# A minibinder against a thioredoxin-like domain

The target was a thioredoxin-like fold domain-containing protein from an Actinomycetota bacterium.

Target sequence: MQIQFLYFDGCPAWQGGLENLKQALKQSNLSEDFETVKIETDDEAKKHHFIGSPTIRVDGEDIDPAAQGQTISRKGCRIYKTPEGIKGEPTVQMITEVIKKKL

The starting point was a 92-residue minibinder: RTFREKLKNFFLSLAEYARKQGYYEIYDYLSSMNDSQFRSLYDLMSRYMPGLADVDLEGLSESELDVVLRHLVFLYKNDPDFYEEFMKIVNQ

The site consisted mostly of target loops, notably the stretch from Gln70 to Ile79, together with Ile86, Lys87 and Phe8. The binder met it with helix 3, helix 4 and the loop between them. All structures and binding outcomes described here came from computation, and none was measured. Each mutant was made from, and compared with, the best design up to that point, called the parent.

## Helix 4 and the target's loops

R70K was evaluated first and was predicted to be inconsequential. The binder's Arg70 had only grazed target Pro12, and lysine made no stable contact, so little seemed to be at stake.

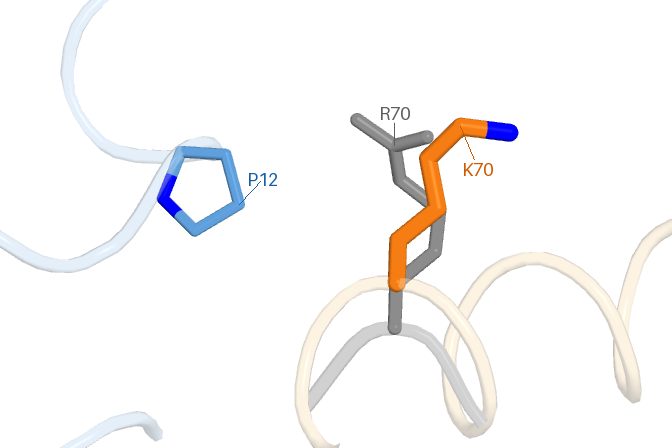
R70K near target Pro12, with the old side chain in gray, the new one in orange and target residues in blue. Only one of the repeated predictions is pictured each time, with dashes for its possible hydrogen bonds; the text follows the consensus of the predictions, so the two can differ.

V67F gave a worse binder in the prediction. The binder's Val67 had rested on target Lys87, and phenylalanine also reached Ile79, Ile86 and Gly88. However, the binder's His71 lost its hydrogen bond to the backbone of target Arg78. The larger ring may have crowded the interface, and the valine was kept.

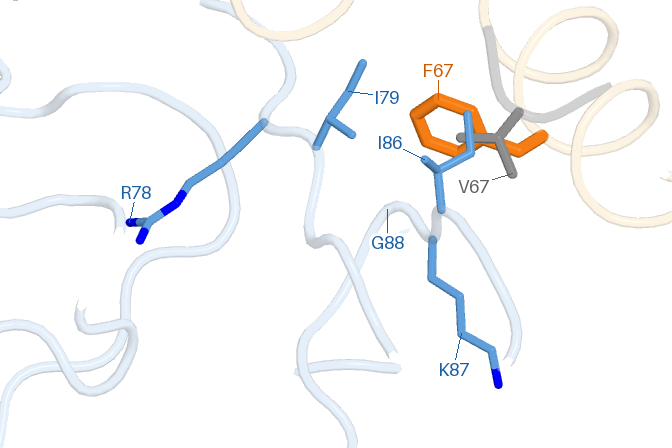
V67F with target Arg78, Ile79, Ile86, Lys87 and Gly88.

The modelled grip of the H71P mutant on the target tightened. Histidine had lain against target Cys77 and Ile79 and bonded to the Arg78 backbone, whereas proline touched only Cys77. These contacts did not explain the gain, although a compact, rigid residue may have let the helix seat better. This mutant became the parent.

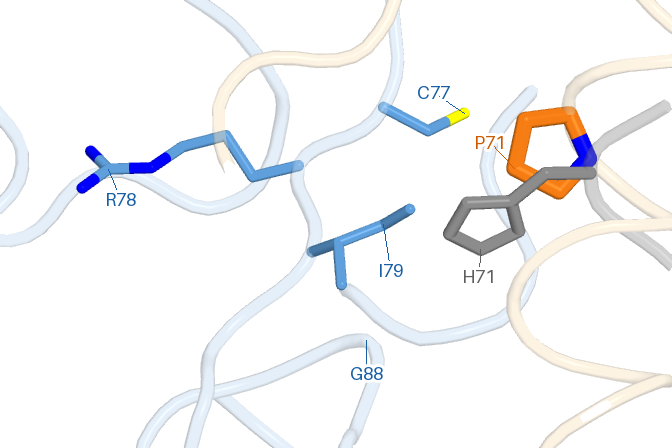
H71P with target Cys77, Arg78, Ile79 and Gly88.

Compared with that parent, E64Y/P71D/F74L was predicted to reduce affinity greatly. The binder's Tyr64 touched target Ile79 and Ile86 but lacked the glutamate's hydrogen bond to the Ile86 backbone. Its Asp71 gained a salt bridge to target Arg74 and a bond to the Cys77 backbone, while its Leu74 kept target Phe8 but lost Gly10. The binder shifted, and its Met49 and Val67 lost their packing. No single substitution could be blamed.

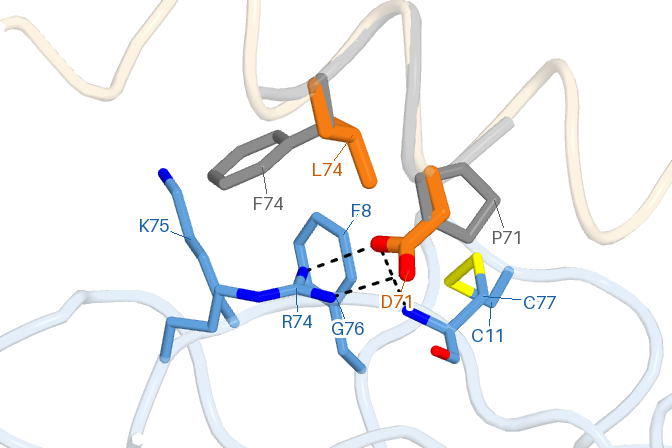
F74L and P71D, with the old binder laid onto the new pose, near target Phe8, Arg74 and Cys77.

Given L75R, the model expected essentially unaltered binding. The binder's Leu75 had lacked a stable partner. Arginine lay against target Arg74 and bonded to the Lys75 backbone, and the binder's Asp81 formed a salt bridge with that same Arg74. Placing a positive charge beside basic target residues may have offset these gains, and the parent was retained.

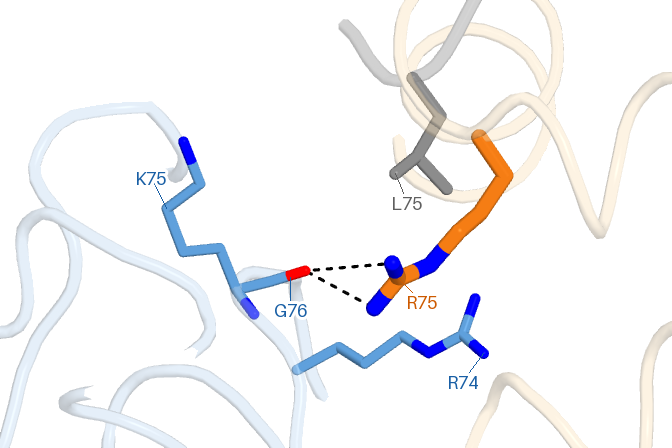
L75R with target Arg74, Lys75 and Gly76.

R70K was evaluated again, now in the parent carrying H71P, and the computed verdict was once more neutral. As before, only a glancing contact with target Pro12 disappeared.

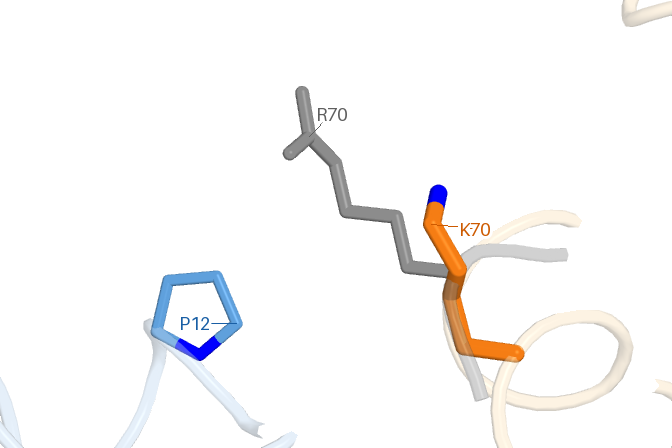
R70K beside target Pro12.

E64D/V67L/D79V gave a much worse predicted binder, and the model could not place it on the target with confidence. In the parent, binder Glu64 had bonded to the target Ile86 backbone, Val67 had packed against target Ile79, Ile86 and Lys87, and Asp79 had brushed target Arg74. Aspartate may have been too short for the bond, or leucine too large, but the effects could not be separated.

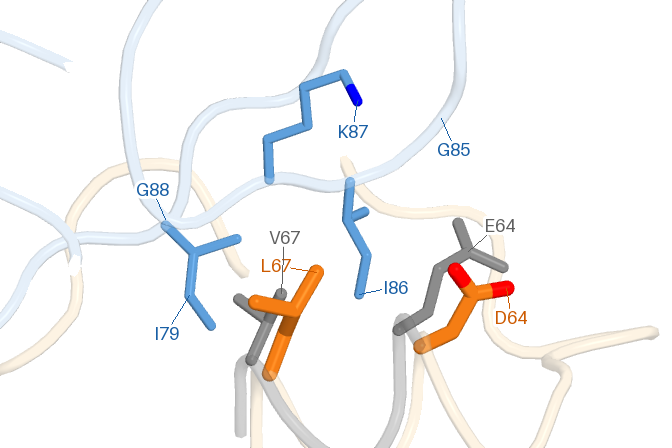
V67L and E64D with target Ile79, Ile86 and Lys87.

## Helix 3 and the following loop

The computed grip of the L52A mutant neither tightened nor loosened. Alanine scarcely reached target Ile79, on which leucine had rested, and the binder's Met49 also left that residue. This hydrophobic packing appeared dispensable, and the parent stood.

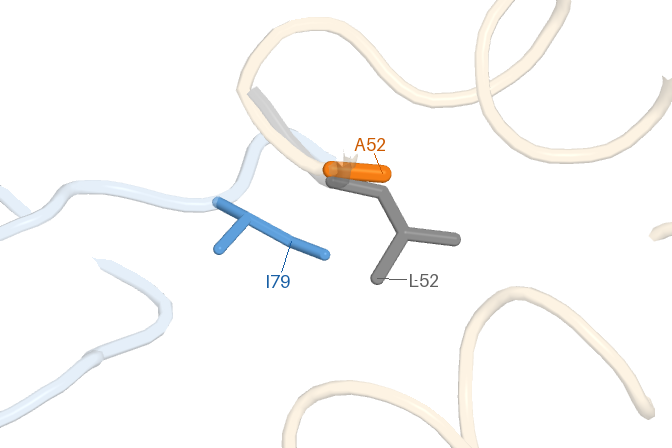
L52A beside target Ile79.

R47L was predicted to preserve the parent's affinity. A marginal contact with target Ile72 gave way to an equally marginal one with Arg74, suggesting that the binder's charge here contributed little. The substitution was not kept.

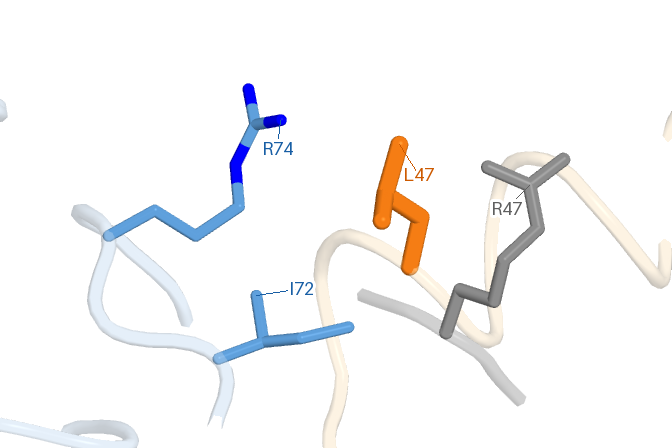
R47L with target Ile72 and Arg74.

For Y48W/L52F/S63A, the model expected improved binding. The binder's Tyr48 had only skimmed target Arg74 and Cys77, whereas tryptophan packed against Arg74. Binder Phe52 kept the contact with target Ile79, Met49 lost it, and position 63 had no stable partner either way. A broad indole against arginine was a plausible source of the gain, but it was not tested alone. All three substitutions were carried forward.

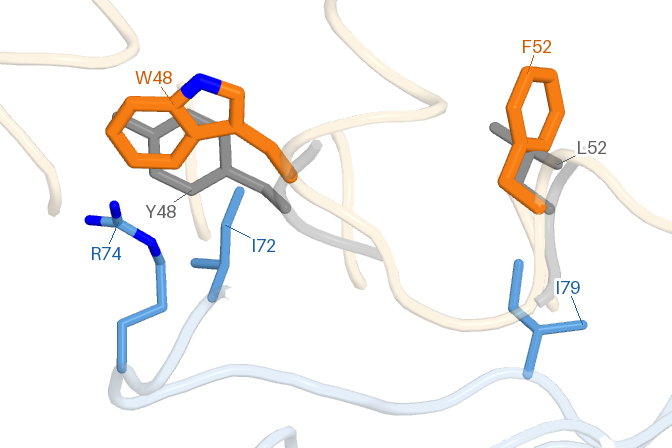
Y48W and L52F with target Ile72, Arg74 and Ile79.

## The ends of helix 4 and the periphery

When L75F was evaluated, the predicted verdict was strongly beneficial. Leucine had hardly reached target Lys75, but phenylalanine lay across Lys75, Gly76 and Cys77. Glycine leaves the backbone exposed, which probably suited a flat ring. The binder's Arg47 now bonded through its backbone to target Arg74, Trp48 paired backbone to backbone with target Cys77, and Phe74 reached target Gly10. These gains apparently outweighed some lost packing on target Ile51 and Ile79, and the mutant became the parent.

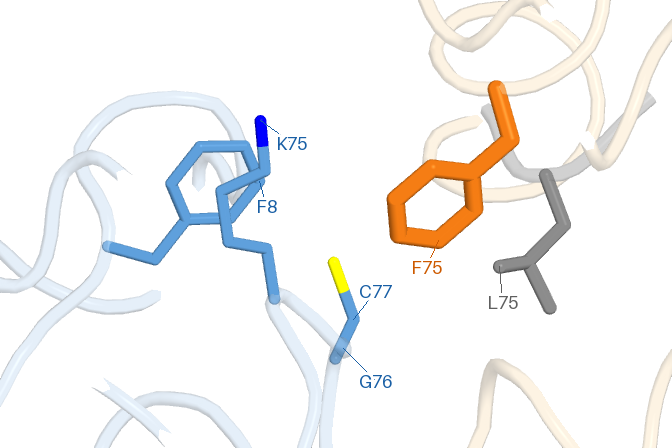
L75F with target Phe8, Lys75, Gly76 and Cys77.

D54E brought no real change in predicted binding. This binder residue bonded to target Lys81 through its own backbone, which a longer side chain left intact. The aspartate remained.

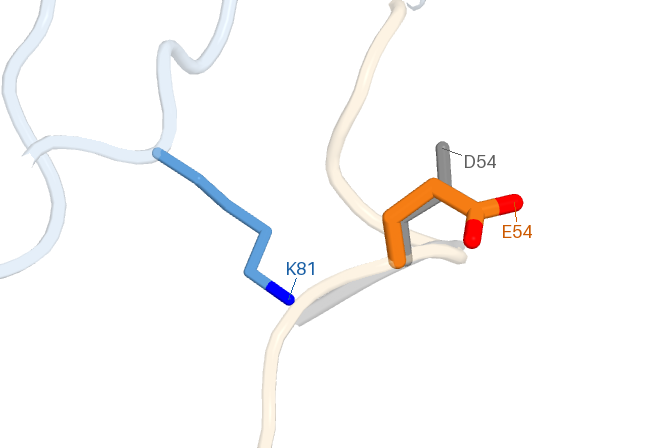
D54E beside target Lys81.

The modelled grip of the E64A/F74Y/F75Q mutant loosened sharply. Binder Ala64 could not bond to the target Ile86 backbone, and binder Tyr74 kept target Phe8 but traded Gly10 for Gly76. Binder Gln75 touched target Arg74 and bonded to the Lys75 backbone, without covering Gly76 and Cys77. The binder's Trp48 lost its pairing with target Cys77 and replaced Arg47 in bonding to target Arg74. The changes at 64 and 75 were both plausible causes.

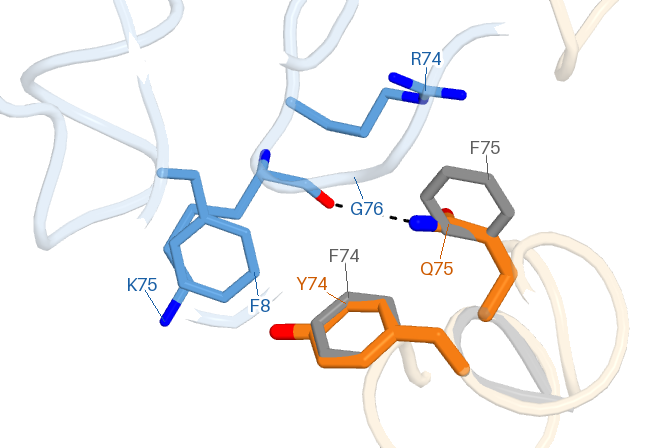
F75Q and F74Y, with the old binder laid onto the new pose, near target Phe8, Arg74, Lys75 and Gly76.

E64L alone was predicted to reduce affinity far below the parent's. Leucine still packed against target Ile86 but could not hydrogen-bond to its backbone, and the binder's Val67 slipped off Ile86 as well. This suggested that the glutamate's bond anchored this end of helix 4, consistent with the earlier tyrosine, aspartate and alanine mutants.

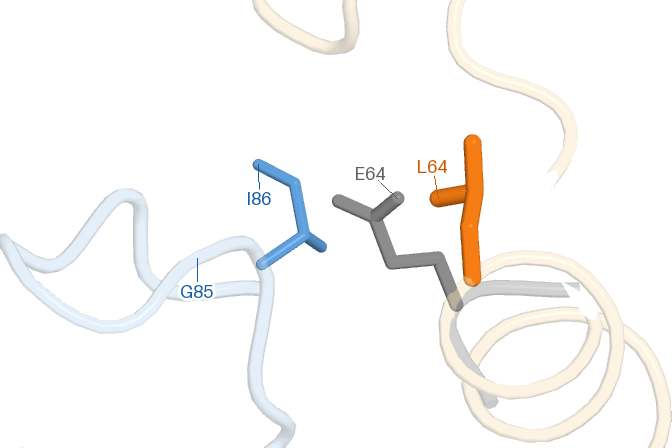
E64L with target Gly85 and Ile86.

With T2S, binding was expected to stay much the same. Neither side chain at this N-terminal binder position engaged the target, and the parent was retained.

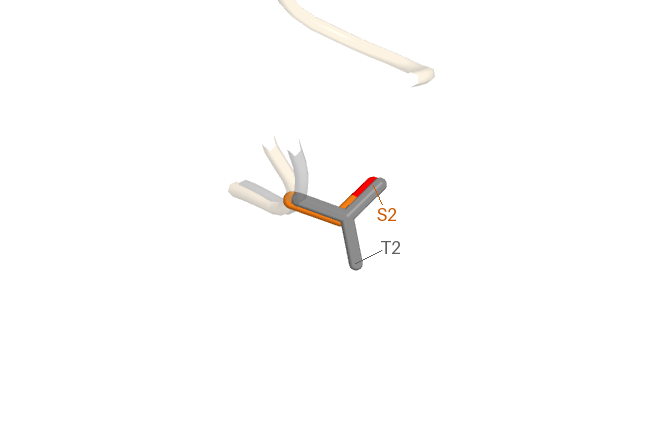
T2S, with no target residue near enough to be drawn.

## The segment facing target Arg74 to Ile79

R47I/W48H/F74Y was judged inconsequential by the model. Binder Ile47 packed against target Arg74 in place of a backbone bond, while His48 hydrogen-bonded to that arginine and kept the pairing with target Cys77. Binder Tyr74 still lay on target Phe8 and Gly10, and small packing gains and losses occurred elsewhere. Tyrosine at 74 was thus tolerated in this setting, though the parent stayed.

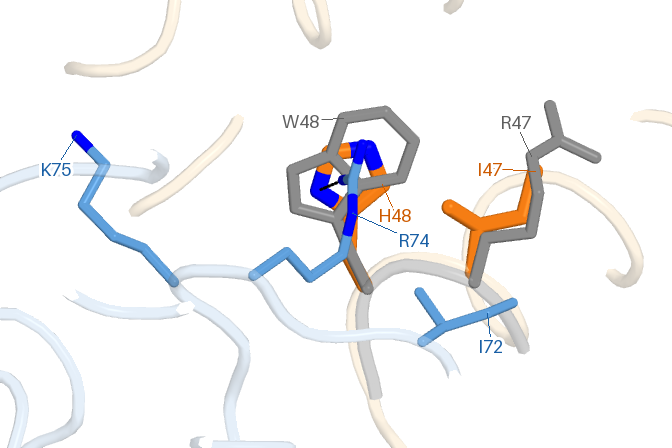
W48H and R47I with target Ile72, Arg74 and Lys75.

W48Y/P50G/P71H gave a far worse binder in the prediction. Binder Tyr48 kept its backbone pairing but no longer packed on target Arg74. Binder Gly50 bonded to the backbones of target Cys77 and Ile79 but lost proline's contact with Arg78. The restored His71 touched target Pro12 and Cys77, while binder Val67, Phe74 and Phe75 each lost some packing. Removing both prolines may have cost rigidity, but their share was not isolated.

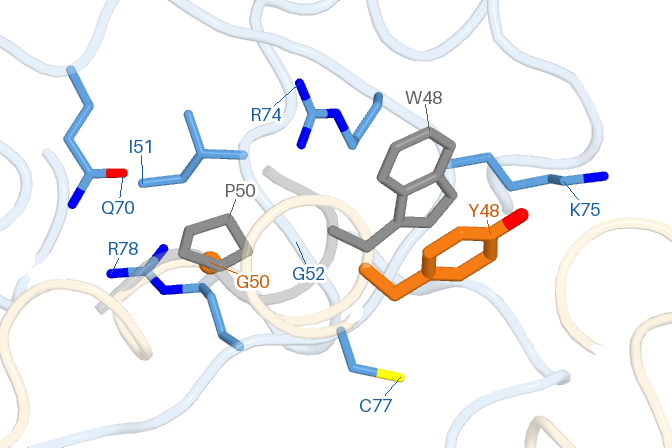
P50G and W48Y with target Ile51, Arg74, Cys77 and Arg78.

The computed grip of the P50V/V67W/F75E mutant was much looser. Binder Val50 and Trp67 both spread over more of the target, reaching Gln70 and Ala13 respectively, among other residues. Binder Glu75 formed a salt bridge with target Arg74 but abandoned Lys75, Gly76 and Cys77, and the binder's Trp48 again lost its pairing with Cys77. Bulk at 67 and loss of the ring at 75 were both likely, though unproven, contributors.

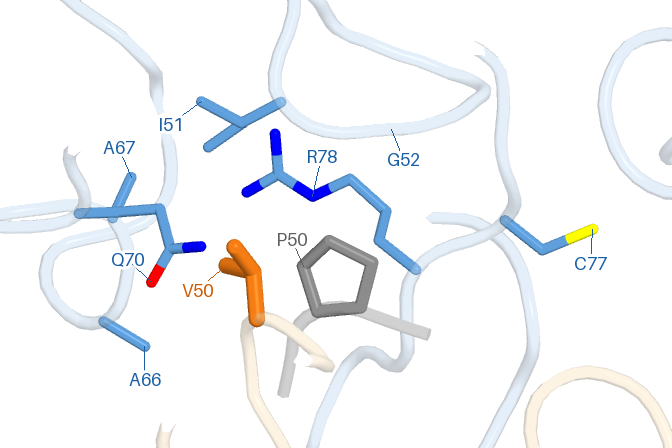
P50V with target Ile51, Ala67, Gln70 and Arg78.

## The interface as a whole

The best design carried Y48W/L52F/S63A/H71P/L75F. It was predicted to bind far better than the starting design, with a confidently modelled interface.

Final sequence: RTFREKLKNFFLSLAEYARKQGYYEIYDYLSSMNDSQFRSLYDLMSRWMPGFADVDLEGLSEAELDVVLRPLVFFYKNDPDFYEEFMKIVNQ

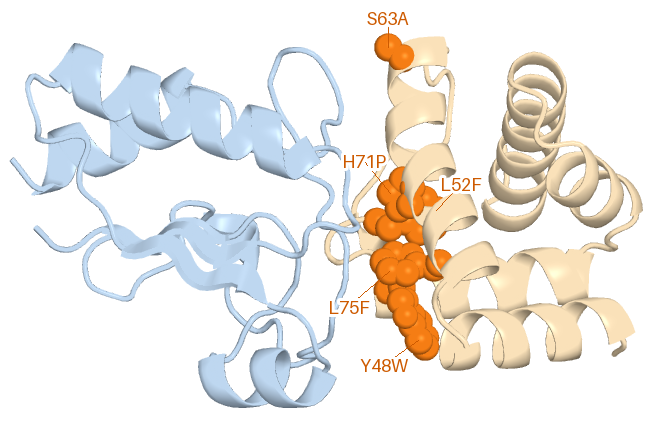
The final complex, with the target in pale blue, the binder in pale orange and side chains that differ from the start as orange spheres.

The predictions favored two side chains most clearly: binder Glu64, bonded to the target Ile86 backbone, and binder Phe75, laid over target Lys75, Gly76 and Cys77. Between them, helix 4 did best with a compact valine at 67 and proline at 71, and its aromatic ring at 74 covered target Phe8 and Gly10. Binder positions 48 and 50 paired with the backbones of target Cys77 and Ile79. Tryptophan and proline served there, although histidine at 48 was tolerated in combination. Binder positions 2, 47, 52, 54 and 70 accepted the substitutions tried singly.

The predictions argued against replacing binder Glu64, enlarging Val67 or putting a polar residue in place of Phe75. They also gave no reason to pursue contacts for their own sake, since no mutant that added a salt bridge to target Arg74 was predicted to bind better.